The target was a creatinase N-terminal domain-containing protein.

Target sequence: MNNQNQLLQLLSLRLKDYDAIVVGEDKKMYIAGIIPLINDANINFMLPIYIAQTTRHIALIKTKLETAGIRVIYILDNRYTIEENEPTGEELIKLWHIENDSVLITSSHCDISQQNPGYPVFDKIMPIIDPCEL

Starting nanobody, numbered sequentially along the chain: QVQLQESGGGLVQPGSSLRLSCAASGFDFELFFMHWVRQAPGKGPEWVSIINPNGNNTNYATSVKGRFSISRDNPSKTLYLQMNSLRPEDSAVYYCARPEGGRGYSRNASDLDYRGQGTQVTVSS

The predicted pose of the binder on its target:
């Protein structure tokens, strides 16, 4: 089973337990790669998708949703490069104790500091480039 | 304090249209799924429609699909139900509601938080 199919299957089983999806990813190309897969998994649940490109923005969205009592699943990149000294996705998951509500997306398995982090880890998804938009 | 106020009902002939409104206050309306539910005399509540927080996904009970349209305007904290091709069996008190505990996509009328008095729709044959 390939990386994309495994992620799709996991989300299709998990989204029933949540009210919103937060995507943390600093690169627009990788946002464009993952959103279609999330939309496929989300077709029967209708969950809103909130996209954040910095860890500070993730924190702001998290605070607003959780204060309102919204159950959130997090789909987080590990490295964020727009602002200085941003924590990794792994560090955020540990800091916020959201291991059971998180999926980590990474460009490099060598970046993962834990062998068994207690949450799913998948490779980044590249978008299919439409030849007419080149 | 959470408040929901329904309006726009009335007495109409079969085949007519009505637009119901629900004014919300006291909570972050834009973060919540919103529902319409109706209750005819002597019957239990019937779930009618759902809309997600940003308004881009909707669903309907089979009895109203194709005739009713749910929408929302988050800046004005207002939920709408456009009802077309009304039938006598659509006669009921209509309530807007949010999920019990404030969140979720449940389509079960018992999982919803009702705060308004409802608005009466009567379709006379």

Every effect reported here rests on a model's rating of a predicted interface, so structures and outcomes alike were computed rather than measured.

The first variant carried E100S in the binder's CDR3, and the modelled interface improved. Neither glutamate nor serine made steady contact with the target, although binder Leu31 gained packing against target Ile70. Removing a negative charge from a loop near target Asp19 may have helped indirectly. This variant became the incumbent.

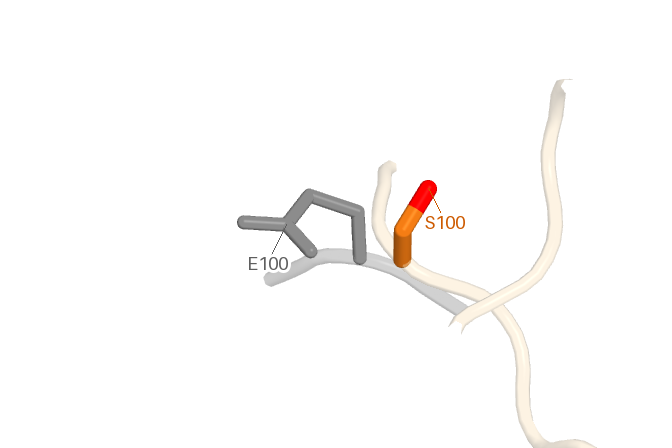
Close-up of E100S, with the old side chain gray and the new one orange; target residues, blue in close-ups, are too distant to be drawn here. Each close-up shows one of several predicted models, with close polar atoms joined by dashes; some don't hold up in repeat predictions, and the text doesn't count them.

G101R, at the next CDR3 position, was predicted to weaken binding. Gly101 had no lasting partner on the target, and with arginine there the binder could not be placed reliably, leaving no contacts to explain the loss. The edit was dropped.

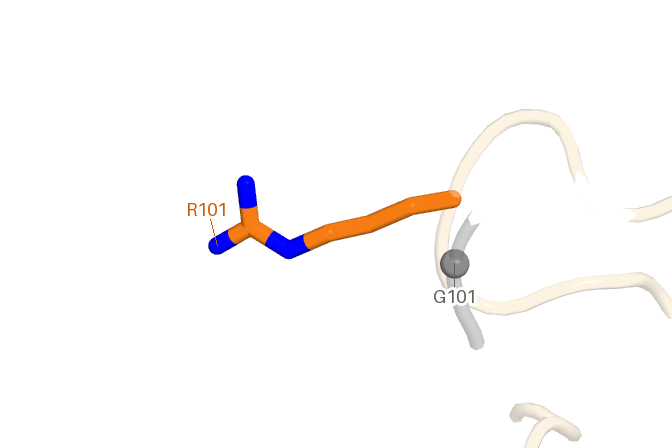
Close-up of G101R, with no target residue near enough to be drawn.

With G104D in CDR3, predicted affinity was far lower. Binder Gly104 had only grazed target Asp19 in the incumbent, and the variant gave no dependable pose. A carboxylate here could have repelled Asp19, or the added side chain could have disturbed a tight loop. Gly104 stayed.

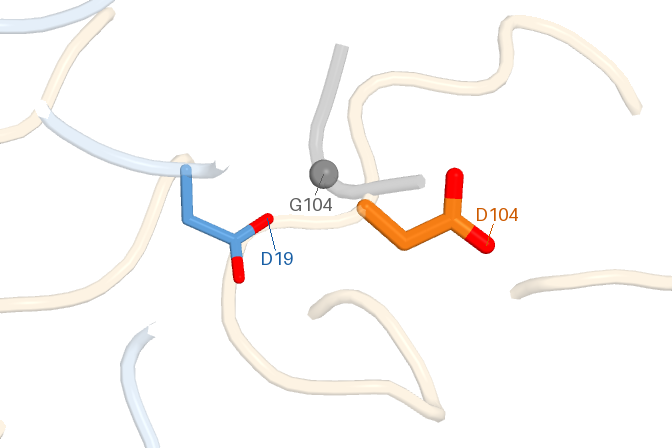
G104D laid onto the earlier design's pose, with target Asp19.

The next variant combined N57G in CDR2 with G101R and D113P in CDR3, and the modelled interface improved greatly. Binder Arg101 packed against target Gly69 and Arg71, despite the latter's like charge, where glycine had made no steady contact. Gly57 gave up most of the asparagine's packing on target Met46, and position 113 stayed off the target. Elsewhere, binder Asp28 packed against target Ala68, the Gly102 backbone hydrogen-bonded to target Asp19, and Arg103 formed a salt bridge with target Asp17.

Since G101R alone had been unfavorable, its effect seemed to depend on its companions, perhaps through proline restricting the base of CDR3. No single edit could be credited, and all three were carried forward.

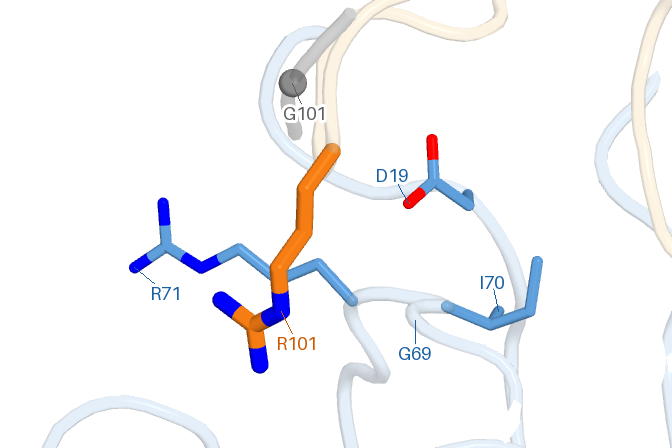
G101R, with the old binder laid onto the new pose beside target Asp19, Gly69, Ile70 and Arg71.

Y105P in CDR3 made the modelled interface deteriorate sharply. The tyrosine had rested against target Phe45, whereas proline found no partner. Binder Glu30 gained a salt bridge with target Lys64, but Arg103 lost its bridge to target Asp17, Gly104 its backbone hydrogen bond to target Asp19, and Asp28 its contact with target Ala68. These wider losses suggested that proline's constrained backbone had distorted the preceding stretch of loop. The incumbent was kept.

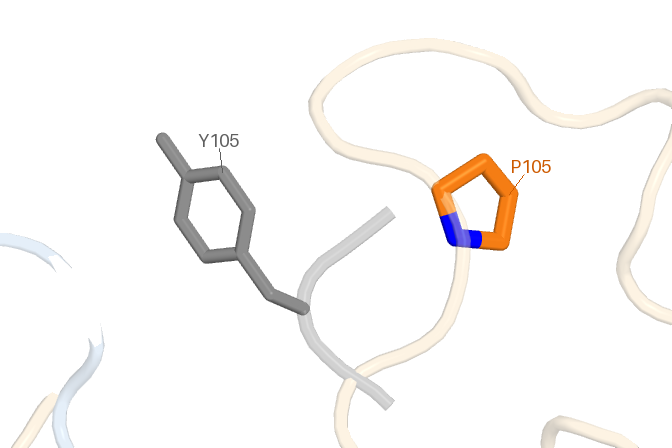
Y105P, with the old binder laid onto the new pose and no target residue close enough to show.

G104W was predicted to weaken binding greatly. The glycine backbone had hydrogen-bonded to target Asp19, while tryptophan made no stable contact. Binder Gly102 also lost its bond to that aspartate, and Asp28 and Phe32 came away from target Ala68 and Ile70, respectively. With both an acidic and an aromatic replacement faring badly, position 104 probably depended on glycine's small size or backbone freedom. The edit was discarded.

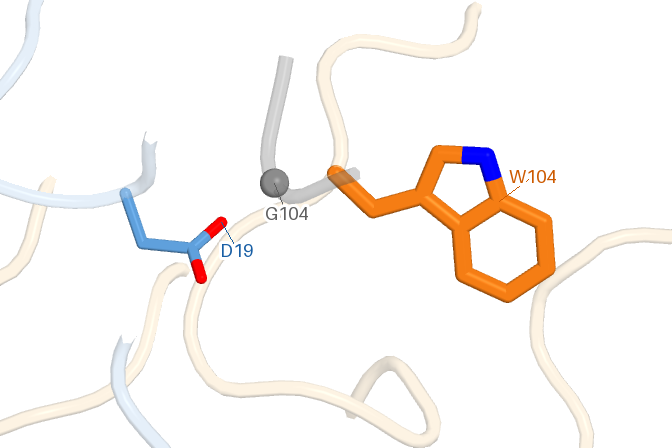
Close-up of G104W beside target Asp19.

R101Y, R103I and G104A were made together in CDR3, and predicted affinity was much lower. In the incumbent, Arg101 had packed against target Gly69 and Arg71, Arg103 had paired with target Asp17, and the backbones of Arg103 and Gly104 had bonded to target Asp19. The variant had no trustworthy pose. Losing positive charge beside an acidic patch and crowding position 104 were both plausible causes, but could not be separated. None of the edits was kept.

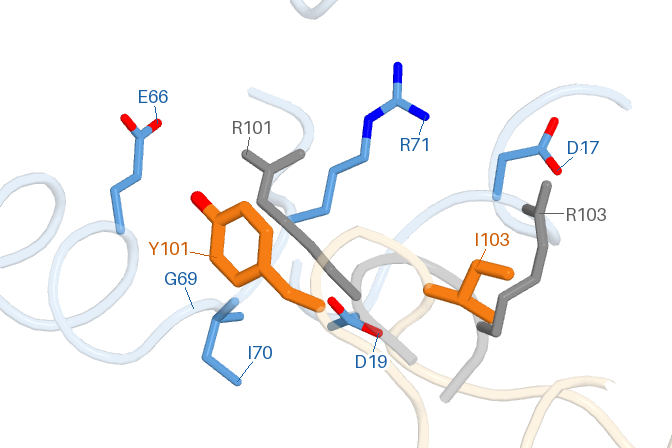
R101Y and R103I laid onto the earlier design's pose, with target residues including Asp17, Asp19, Gly69 and Arg71.

After G102Y in CDR3, the modelled interface deteriorated severely. Glycine's backbone hydrogen bond to target Asp19 gave way to tyrosine packing on target Ala68 and Ile70, with a hydrogen bond to the Ala68 backbone. The pose shifted, bringing binder Asn54 onto target Pro48 and binder Arg103 near the like charge of target Arg71. In CDR1, Asp28, Leu31 and Phe32 lost their respective contacts with target Ala68, Leu65 and Ile70. The ring apparently competed for a surface that CDR1 already covered, and the incumbent stood.

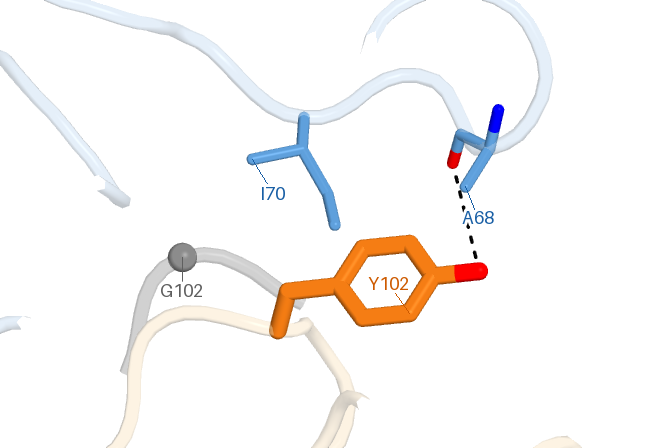
G102Y, with the old binder laid onto the new pose next to target Ala68 and Ile70.

A variant bearing S100E, R101G and G102H had lower predicted affinity. Ser100 had brushed target Asp19 and Arg101 had lain against target Gly69 and Arg71, but neither replacement held a contact. His102 packed on target Asp19 and Ile70 in place of glycine's backbone hydrogen bond. The pose moved again: binder Leu31 left target Lys64 and Leu65, while Glu30 paired with that lysine, Asn54 met target Pro48 and Arg103 approached target Arg71. The resemblance to G102Y suggested a role for bulk at 102, though the edits were not isolated. All were dropped.

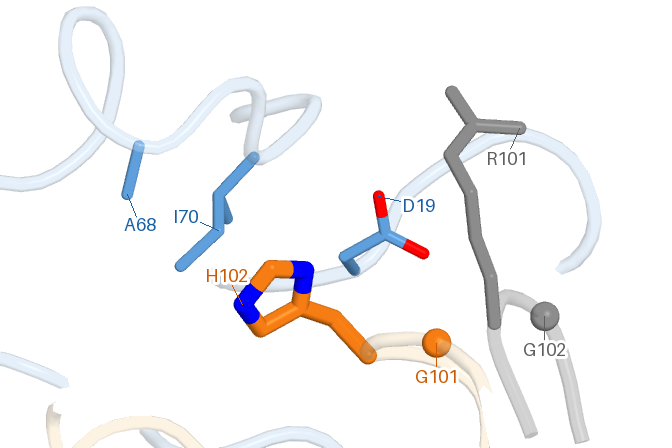
G102H and R101G, with the old binder laid onto the new pose near target Asp19, Ala68 and Ile70.

G102D on its own was predicted to weaken binding severely. No reliable pose emerged, so the new contacts were unknown. The edit put an acid where the binder's backbone had bonded to target Asp19, probably adding repulsion to the cost of a side chain. Gly102 was retained.

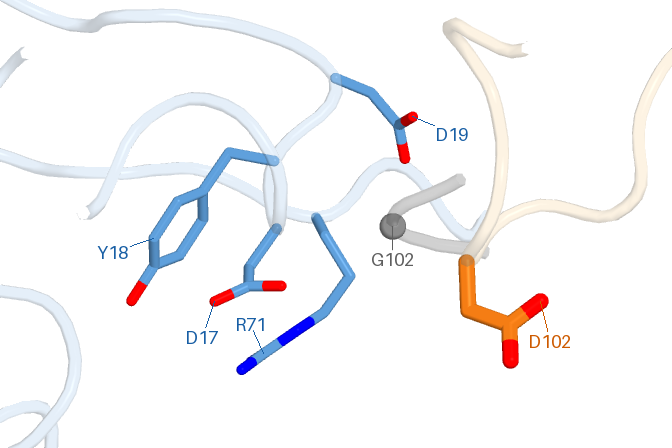
Close-up of G102D with target Asp17, Tyr18, Asp19 and Arg71.

G57Q in CDR2 left predicted affinity about the same. Glutamine packed against target Met46, which glycine had scarcely reached, but binder Asn52 lost its hydrogen bond to the Met46 backbone. The gain and loss may have cancelled, and the incumbent kept Gly57.

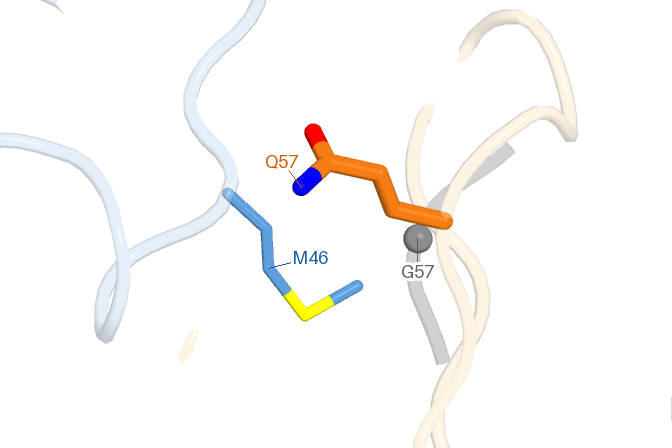
Close-up of G57Q beside target Met46.

With Y105G, the modelled interface improved. The tyrosine's packing on target Phe45 disappeared and glycine made no steady contact of its own, yet binder Gly102 gained a backbone-to-backbone hydrogen bond with target Tyr18. Proline had removed the same packing with the opposite result, so backbone freedom seemed to matter more here than the aromatic contact. Glycine may have let CDR3 settle more closely against the target loop. This variant became the incumbent.

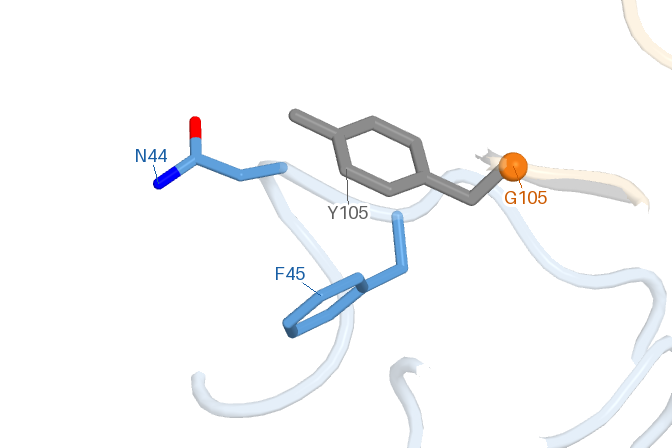
Close-up of Y105G with target Asn44 and Phe45.

For R103S, predicted affinity was far lower. Arginine had supplied a salt bridge to target Asp17 and a backbone hydrogen bond to target Asp19, while serine only skimmed Asp19. Binder Gly102 also lost its bond to target Tyr18, and any relief from binder Arg101 no longer sitting near the charge of target Arg71 did not compensate. The long, charged side chain appeared to anchor the surrounding loop, and Arg103 stayed.

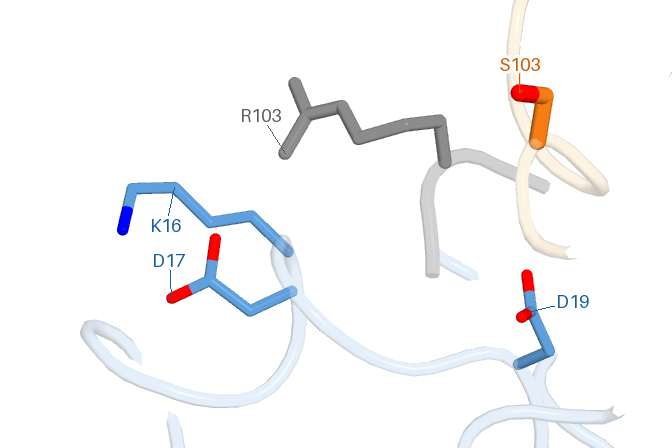
Close-up of R103S with target Lys16, Asp17 and Asp19.

R103K left the modelled interface essentially unchanged. Lysine preserved both the salt bridge to target Asp17 and the backbone hydrogen bond to target Asp19. Set beside the serine result, this suggested that positive charge and reach mattered more than arginine's particular head group. The incumbent was not replaced.

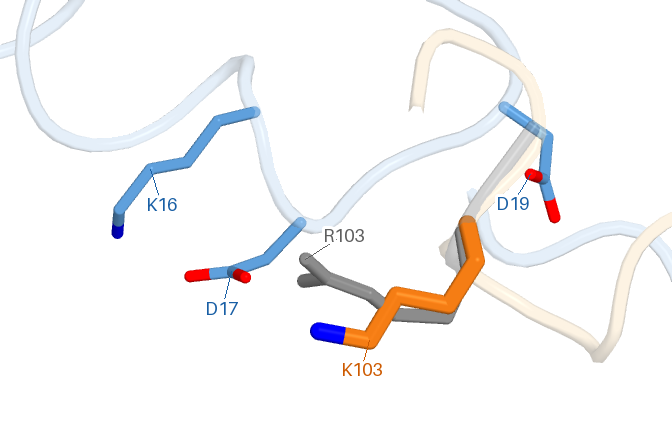
Close-up of R103K with target Lys16, Asp17 and Asp19.

L31F in CDR1 was predicted to neither strengthen nor weaken binding appreciably. Leucine had packed against target Lys64, Leu65 and Ile70; phenylalanine kept the latter two and exchanged Lys64 for Ala68. This largely nonpolar patch, formed by a helix and the following loop, seemed to accept either hydrophobic shape. Leu31 remained.

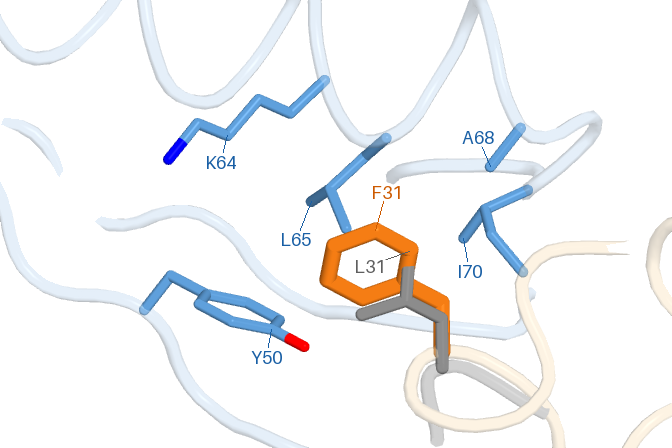
Close-up of L31F among target Tyr50, Lys64, Leu65, Ala68 and Ile70.

G102E caused the modelled interface to deteriorate greatly. Glycine's backbone had bonded to target Tyr18 and Asp19, whereas the glutamate variant could not be positioned with confidence. As with aspartate, crowding and negative charge were likely to oppose such a close approach. The edit was rejected.

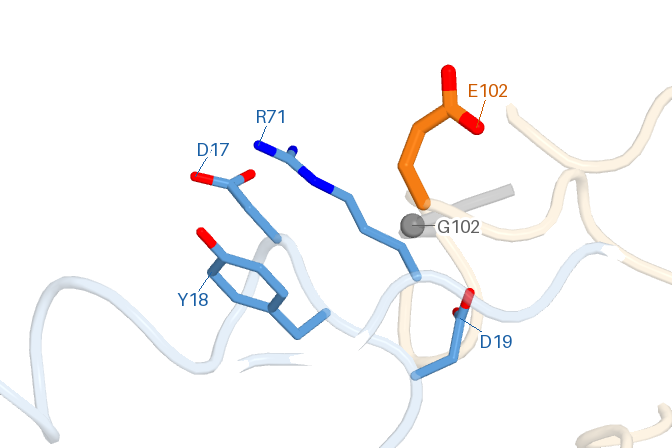
G102E laid onto the earlier design's pose, with target Asp17, Tyr18, Asp19 and Arg71.

Combining F33L in CDR1 with G102I and R103A in CDR3 gave much lower predicted affinity. Binder Phe33 had covered target Met46, Leu47 and Pro48, while Gly102 and Arg103 had held the target loop from Asp17 to Asp19. The variant's pose was too uncertain to interpret. Earlier single edits made the changes at 102 and 103 likely contributors, but the effect of F33L remained unknown. The incumbent was kept.

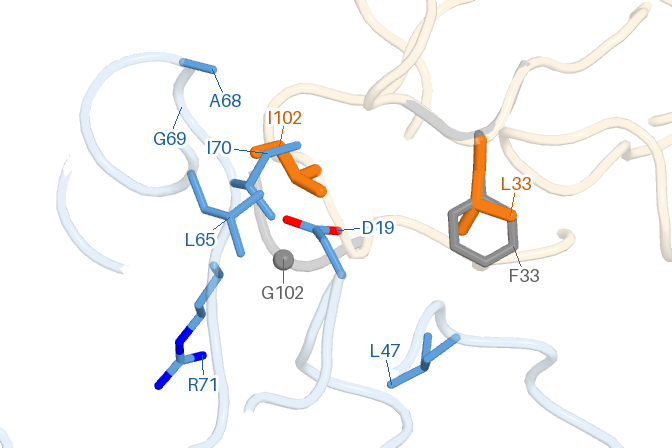
G102I and F33L laid onto the earlier design's pose, with target residues including Asp19, Leu47, Leu65 and Ile70.

The best design overall was the Y105G variant, which also carried N57G, E100S, G101R and D113P. Its interface was predicted with confidence, and its predicted affinity was far higher than that of the start.

Final sequence: QVQLQESGGGLVQPGSSLRLSCAASGFDFELFFMHWVRQAPGKGPEWVSIINPNGNGTNYATSVKGRFSISRDNPSKTLYLQMNSLRPEDSAVYYCARPSRGRGGSRNASDLPYRGQGTQVTVSS

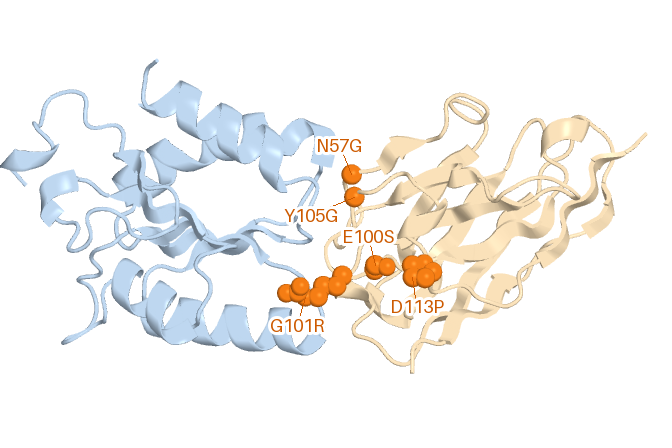
The whole final complex, with the target pale blue, the binder pale orange and the side chains that differ from the start as orange spheres.

Against this target, the predictions favored a CDR3 that laid its backbone along the acidic loop of target Asp17, Tyr18 and Asp19. That called for glycine at binder positions 102 and 104, and a long positive side chain at 103, either arginine or lysine, to pair with target Asp17. Glycine at 105 and serine at 100 were preferred despite making little or no contact. Binder Arg101, against target Gly69 and Arg71, was part of a gain only alongside Gly57 and Pro113.

The favored design also covered two largely nonpolar patches. Binder Leu31, for which phenylalanine served about as well, joined Asp28 and Phe32 on the target surface from Lys64 to Ile70. Binder Phe33, Ile50 and Pro53 covered target Met46 to Pro48, with binder Asn52 bonding to the Met46 backbone, although none of these four was varied alone. The predictions argued against bulky or acidic residues at 102 and 104, a short neutral residue at 103, and proline at 105. New side-chain contacts were a poor trade when they cost CDR3 its backbone hydrogen bonds to the target.